Scientist: The target is the UPF0122 protein DEO95_12115 from Eubacteriales, possibly just one domain of it: MSKNFQVSELLDYYGALLTDKQRETVEFYYNDDLSLGEIAENTGISRQGVRDSIKRSEAVLFEAEEKLGLLQKSKELQERLDTIRKYIDVIDNLNIRRYRSNDINESIKIILAELEKLKEM

The starting design is this minibinder: PEFAFAFALRRIVPFLSRSEKRAIIRYLYALYKGSGGDDDDEELVEAALDSDDDDDFLDVVVMLLRRIQAVAERQQ

Computed backbone of the complex, before any changes:
Amino acid sequence: MSKNFQVSELLDYYGALLTDKQRETVEFYYNDDLSLGEIAENTGISRQGVRDSIKRSEAVLFEAEEKLGLLQKSKELQERLDTIRKYIDVIDNLNIRRYRSNDINESIKIILAELEKLKEM
Amino acid sequence: PEFAFAFALRRIVPFLSRSEKRAIIRYLYALYKGSGGDDDDEELVEAALDSDDDDDFLDVVVMLLRRIQAVAERQQ
């Protein structure tokens, strides 16, 4: 069974749709990188039961993302913020090399601080 | 766990359209009813669908998640 790196991120958005036991099992597998056998030992259910639980939980998470697209929306937002940061860096470098305006430098500092606040939210 | 979802969702709420917020509420309410939940909250859900207040949106989302989880845990 291959791991999908998106599942850890989907848990941030949709983990509440899983029961506590389902979420625990998926977190063991994806966040803690435990094998199916190790999870079976930790949870007291069979290895096949663990596999079935993970598969059902994945279906819930991917269906929610298919319907709601919250992870995709978050990734699109992050891409736009990264692009804005990139072009602020271009303006900063231009100012350093050519104009050396203190007013531009102060505006850049404010924009960068606001971008960091959005990333930390 | 409903607080973790609300925390993650809060990050993107300012960038969600009205239609996207309505889709989230509708999806969660349908999931609640499909899992064996009651129909008692239809008016509360409709009020949240009509509201422009992000706090009203988040309150209903947290409420629906709690009810979905409660139904799922009773069936364990």

How does it sit?

Colleague: Every structure and outcome here is computed, not measured, with each effect coming from a comparison of modelled interfaces. The binder's first helix lays Phe5, Ala8, Leu9, Ile12 and Phe15 along target Tyr13, Leu70, Lys73, Ser74 and Leu77. From the second helix, Glu20 forms a salt bridge with target Lys73, and Tyr27 rests on target Lys67 and Leu68. The fourth helix runs past the target stretch from Ala16 to Asp20.

Scientist: What happens with leucine in place of the binder's Ala6?

Colleague: Predicted binding is essentially unchanged. Neither side chain makes steady contact from this spot in the first helix, so the extra bulk has nothing on the target to grip. Ala6 stays.

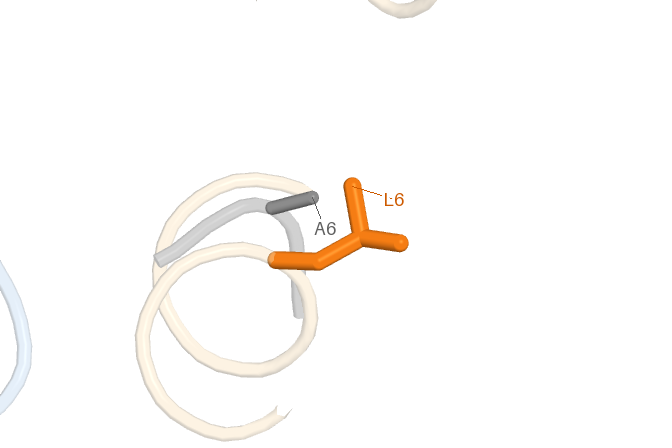
Leucine in place of Ala6, with no target residue near enough to draw; close-ups show the old side chain in gray, the new in orange and target residues in blue. Only one of the repeated predictions is pictured each time, with dashes for its possible hydrogen bonds; the discussion ignores those that don't recur across predictions.

Scientist: And phenylalanine in place of Tyr27?

Colleague: That mutant is far less likely to bind, by the model. Tyrosine lies against target Lys67 and Leu68, whereas with phenylalanine no reliable placement emerges. Only the hydroxyl is removed, which suggests it matters, though the contacts don't show why. The starting design remains the current lead.

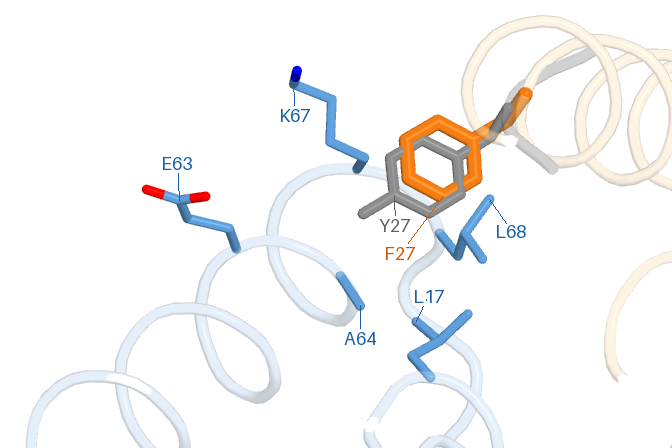
Phenylalanine in place of Tyr27, with target Ala64, Lys67 and Leu68.

Scientist: What about tyrosine in place of Phe15?

Colleague: It is predicted to weaken binding, so Phe15 stays. Both rings sit against target Leu77 from the first helix. The contact survives, but a polar hydroxyl may be poorly suited to such a greasy neighbor.

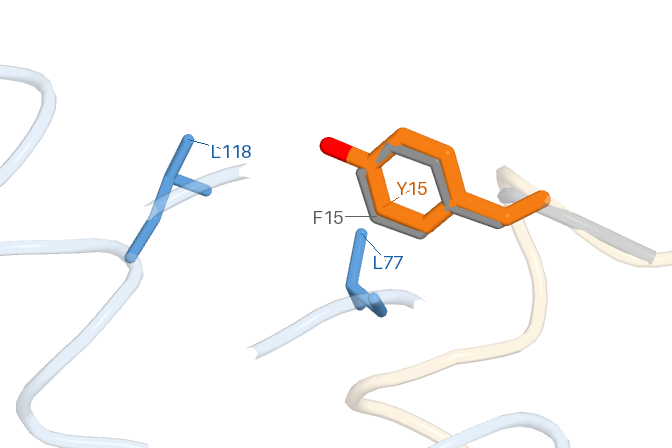
Tyrosine in place of Phe15, with target Leu77 and Leu118.

Scientist: And leucine in place of Phe15?

Colleague: This is computed to be unfavorable too, and is dropped. Leucine still reaches target Leu77, but offers less surface. Taken with the tyrosine result, that suggests the position prefers something both large and wholly nonpolar.

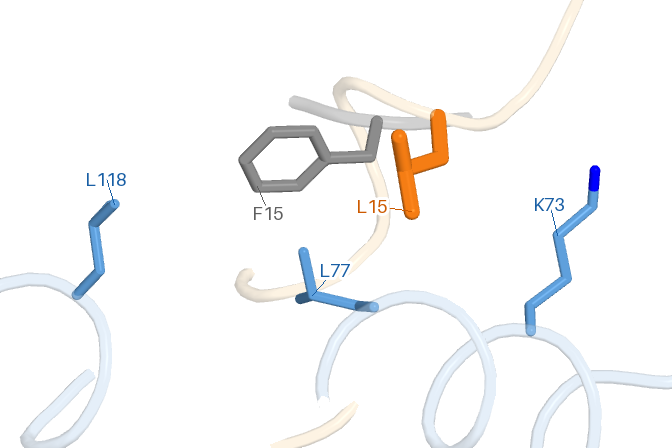
Leucine in place of Phe15, with target Lys73, Leu77 and Leu118.

Scientist: How about asparagine in place of Ile12, together with glutamate in place of Ile68?

Colleague: The pair is predicted to weaken binding greatly and is discarded. Ile12 nestles among target Leu70, Lys73 and Ser74, while Ile68, in the fourth helix, meets target Leu17. The mutant has no dependable docked position. Putting polar groups against leucines is a plausible cause, but the blame can't be divided between the substitutions.

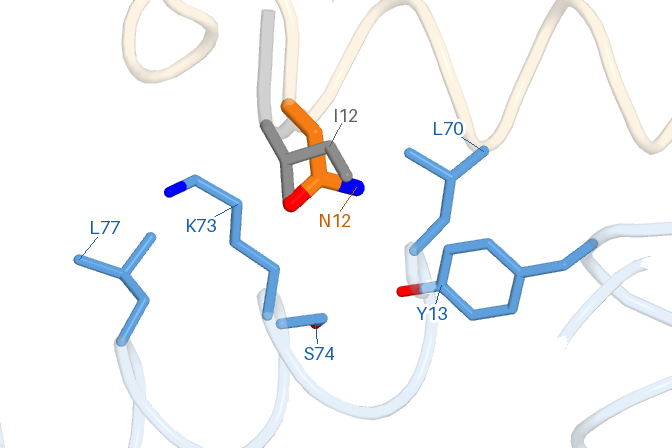
Asparagine in place of Ile12, with target Leu70, Lys73 and Ser74.

Scientist: What does arginine in place of Glu73 do?

Colleague: It makes the design more likely to bind, by the model. Glu73, in the fourth helix, touches target Thr19 and hydrogen-bonds to the backbone of target Asp20, but sits near that residue's negative charge. Arginine forms a salt bridge with Asp20 instead. Turning repulsion into attraction apparently outweighs its closeness to positive target Arg23, and the loss of binder Gln69's bond to Asp20 and Gln76's contact with Thr19. This becomes the current lead.

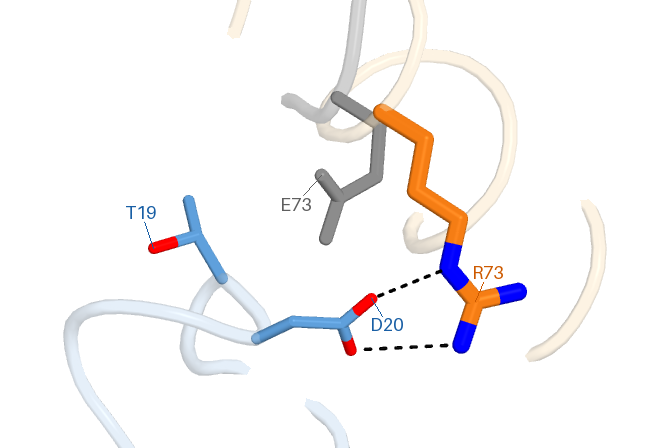
Arginine in place of Glu73, with target Thr19 and Asp20.

Scientist: Suppose we put tryptophan in place of Pro1 and tyrosine in place of Gln76.

Colleague: Together they are computed to be strongly unfavorable, and neither is kept. At one end of the binder, tryptophan leans on target Arg23 just as proline does. At the other, glutamine grazes target Thr19, Asp20 and Lys21, and tyrosine grazes only Lys21. The rings gain no new partners, but that hardly explains so large a drop.

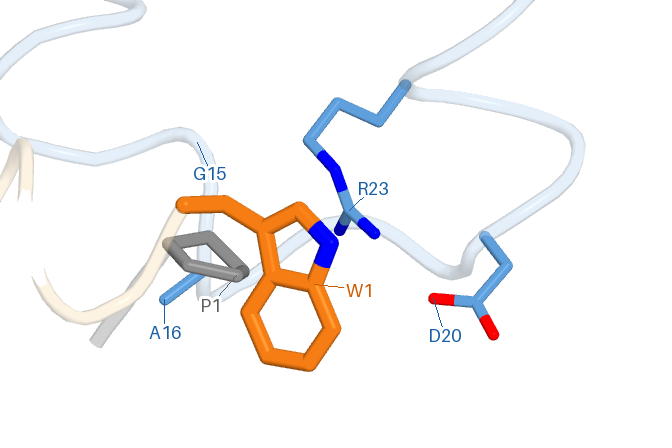
Tryptophan in place of Pro1, with target Ala16, Asp20 and Arg23.

Scientist: And glycine in place of Ala4?

Colleague: Binding is predicted to weaken, so Ala4 stays. Either residue only brushes target Asp12, which leaves the contacts little to say. Glycine's flexibility may loosen the start of the first helix.

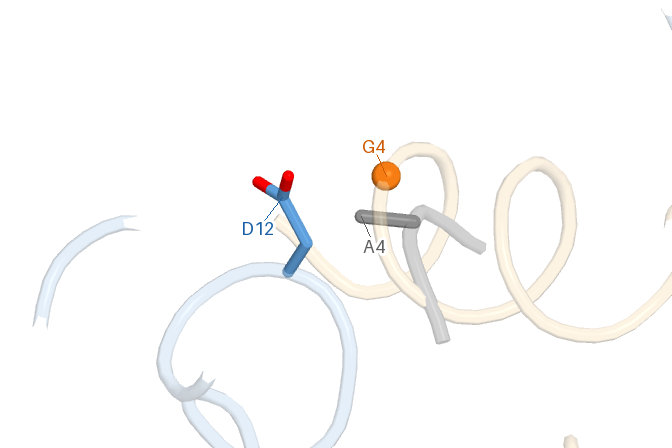
Glycine in place of Ala4, with target Asp12.

Scientist: What about tryptophan in place of Tyr27?

Colleague: By the model, it is less likely to bind than the current lead. Tryptophan keeps tyrosine's contacts with target Ala64, Lys67 and Leu68 and adds Leu17, while binder Ile24 picks up Leu68. Extra contact evidently doesn't guarantee a better fit. Since phenylalanine also loses, tyrosine's particular shape and hydroxyl may suit this spot, and it stays.

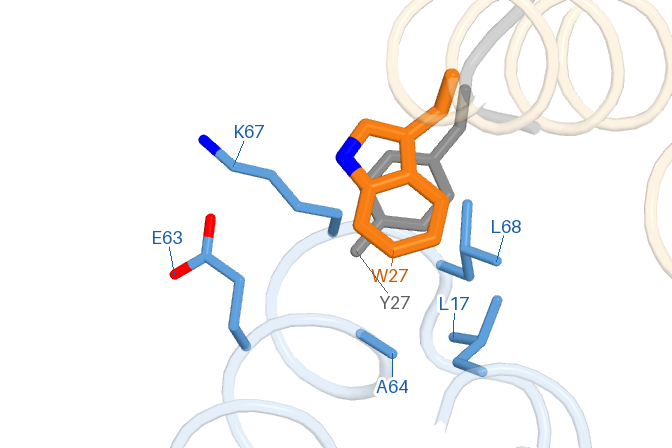
Tryptophan in place of Tyr27, with target Leu17, Ala64, Lys67 and Leu68.

Scientist: How does leucine in place of Ala72 fare?

Colleague: It is predicted to strengthen binding. From the fourth helix, alanine scarcely reaches target Thr19, whereas leucine settles against both Leu18 and Thr19. Binder Gln69 also gains contact with target Ala16. The longer nonpolar side chain seems to fill spare room beside the target's loop, and it joins Arg73 in the current lead.

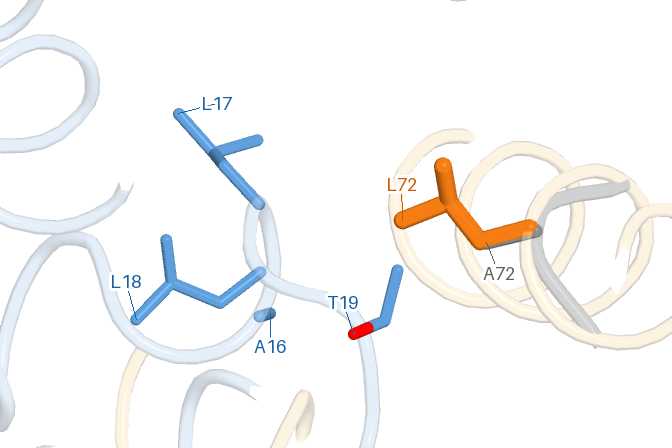
Leucine in place of Ala72, with target Leu18 and Thr19.

Scientist: And tryptophan in place of Phe5?

Colleague: The model finds it about as likely to bind. Phenylalanine touches target Tyr13, Tyr14 and Leu70, while tryptophan keeps Tyr13 and trades the others for Ala16. Binder Pro1 loses its contacts, and Ile12 slips off target Lys73. The larger ring seems to rearrange the packing for no net gain, so it isn't adopted.

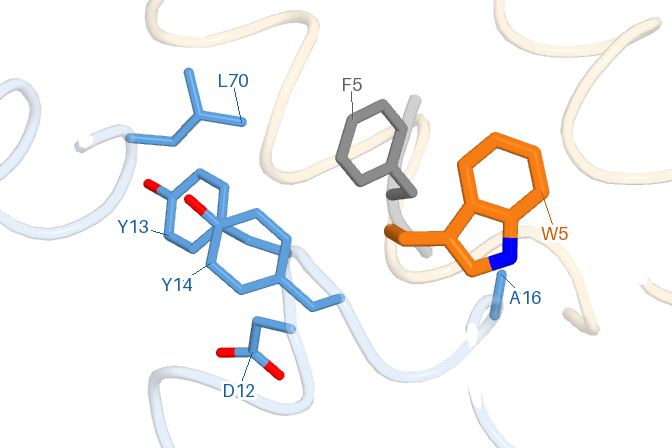
Tryptophan in place of Phe5, with target Tyr13, Tyr14, Ala16 and Leu70.

Scientist: What about valine in place of Ile68?

Colleague: The computed effect is neutral, and Ile68 stays. In the current lead, isoleucine only skims target Ala16 and Leu17, and valine does the same. Trimming such a marginal nonpolar contact apparently costs little.

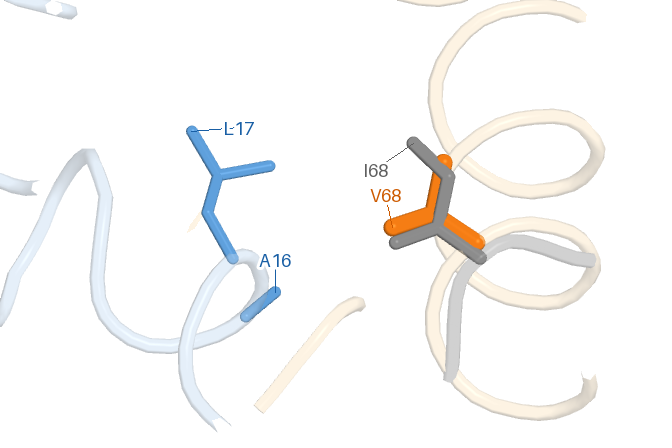
Valine in place of Ile68, with target Ala16 and Leu17.

Scientist: Now take methionine in place of Phe5, with glutamate in place of Gln76.

Colleague: That combination is computed to be favorable, and becomes the current lead. Methionine keeps target Tyr13 but gives up Tyr14 and Leu70. At the binder's tail, glutamine's glancing contact gives way to glutamate lying against target Thr19 and Lys21, hydrogen-bonding to Thr19 and the backbone of Lys21. Those bonds may outweigh the nearby negative charge of target Asp20, but neither substitution is tested alone, so the credit belongs to the pair.

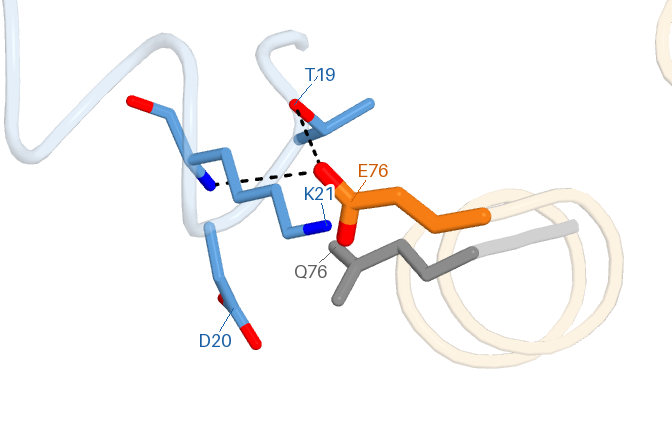
Glutamate in place of Gln76, with target Thr19, Asp20 and Lys21.

Scientist: Does alanine in place of Arg74 matter?

Colleague: It makes no real difference to predicted binding. Unlike its neighbor Arg73, this fourth-helix residue has no lasting contact with the target, and neither does alanine. The current lead keeps Arg74.

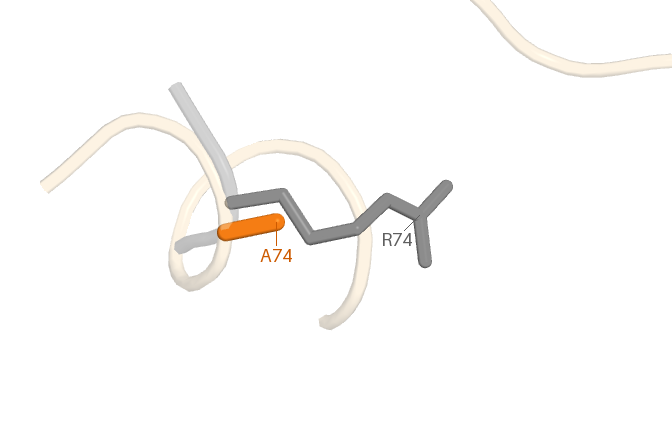
Alanine in place of Arg74, with no target residue near enough to draw.

Scientist: And tyrosine in place of Gln69?

Colleague: The mutant is less likely to bind, by the model, and is set aside. Glutamine hydrogen-bonds to the backbone of target Ala16 and Leu18. Tyrosine abandons those bonds to touch and hydrogen-bond with target Asp20, and binder Leu65 loses Ala16. Binder Leu72 and Glu76 gain contacts, but these seemingly can't replace an amide fitted to the target's backbone.

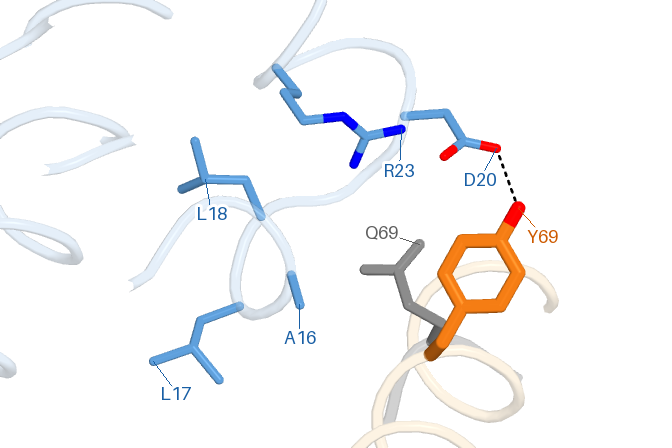
Tyrosine in place of Gln69, with target Ala16, Leu18 and Asp20.

Scientist: What about glutamate in place of Leu16, plus tryptophan in place of Ala72's successor, Leu72?

Colleague: Predicted binding weakens sharply, so both leucines stay. In the loop after the first helix, glutamate swaps leucine's packing against target Lys73 for a salt bridge with it. Tryptophan keeps target Thr19 but loses Leu18, and binder Glu76 no longer lies against Thr19 and Lys21. The ring may be too bulky there, or the salt bridge a poor trade for nonpolar contact; either could be responsible.

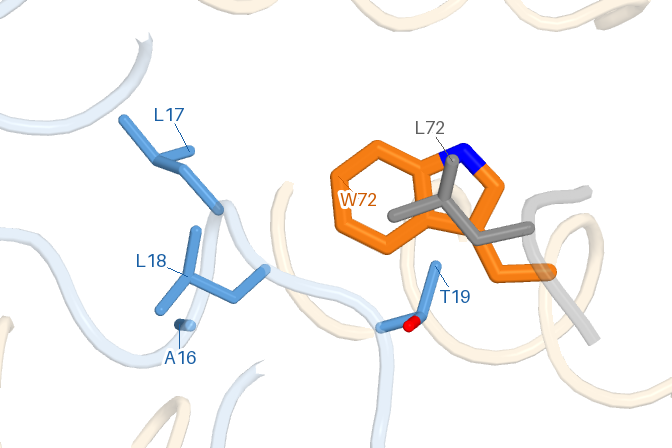
Tryptophan in place of Leu72, with target Leu18 and Thr19.

Scientist: And methionine in place of Ile12, with tyrosine in place of Glu20?

Colleague: They come out about level with the current lead in predicted binding, and aren't carried forward. Methionine holds target Lys73 and Ser74 but loses Leu70. Tyrosine gives up the salt bridge to Lys73, instead lying on target Leu68, Leu70 and Lys73 and hydrogen-bonding to Leu68's backbone. Elsewhere, binder Phe3 and Met5 gain contacts while Pro1 and Ile24 lose some. The exchanges may simply cancel.

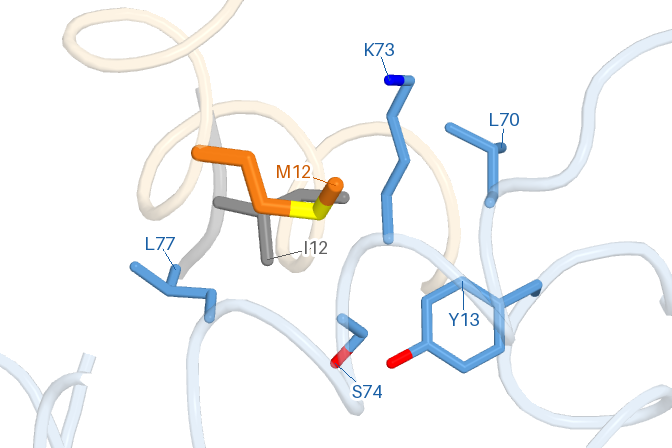
Methionine in place of Ile12, with target Leu70, Lys73 and Ser74.

Scientist: How about valine in place of Ala8, with glutamine in place of Leu65?

Colleague: This pair is computed to be unfavorable and is dropped. Alanine fits against target Asp12 and Tyr13, but valine keeps only Tyr13. In the fourth helix, leucine rests on target Ala16, which glutamine hardly reaches. Binder Met5 gains target Tyr14, but Pro1 loses Ala16 and Ile12 loses Leu70. Crowding by valine or the loss of nonpolar packing at position 65 could each contribute.

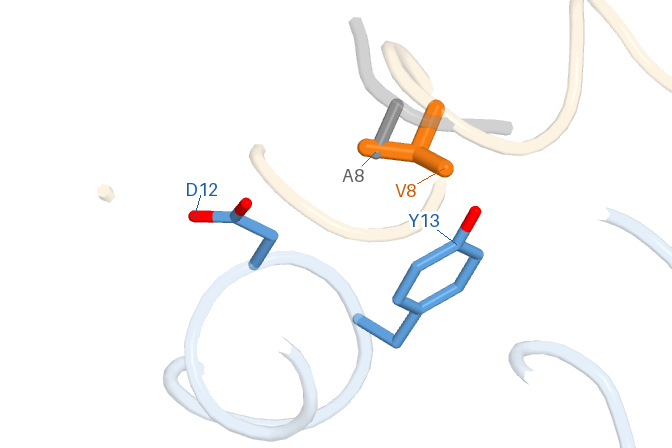
Valine in place of Ala8, with target Asp12 and Tyr13.

Scientist: So which design is best overall?

Colleague: The one carrying Met5, Leu72, Arg73 and Glu76. By the model, it is far more likely to bind than the starting design, and its interface is predicted with confidence: PEFAMAFALRRIVPFLSRSEKRAIIRYLYALYKGSGGDDDDEELVEAALDSDDDDDFLDVVVMLLRRIQAVLRRQE

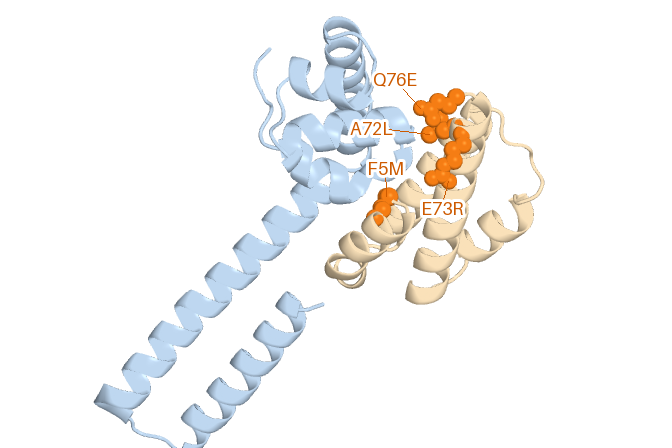
The whole final complex, with the target in pale blue, the binder in pale orange and side chains that differ from the start as orange spheres.

Scientist: What does this target want from a binder?

Colleague: The predictions favor a mostly nonpolar face along target Tyr13, Leu70 and Leu77, supplied here by binder Met5, Ala8, Leu9, Ile12 and Phe15. Position 5 accepts several large side chains, while position 15 prefers phenylalanine to tyrosine or leucine. Against target Lys67 and Leu68, binder position 27 prefers tyrosine to both other aromatics tried.

Around target Ala16 to Lys21, they favor glutamine at binder position 69 for backbone hydrogen bonds, leucine at 72 for packing, and arginine at 73 to pair with target Asp20. Glutamate at 76 adds hydrogen bonds, though its benefit appears only alongside Met5.

They argue against glycine at binder position 4 and an acid at 73. More tentatively, since these come from paired substitutions, they discourage polar residues at 12, 16, 65 and 68, a branched side chain at 8, and bulky rings at 72 or the chain ends. Positions 6 and 74, which have no steady target contact, show no predicted gain from the changes tried.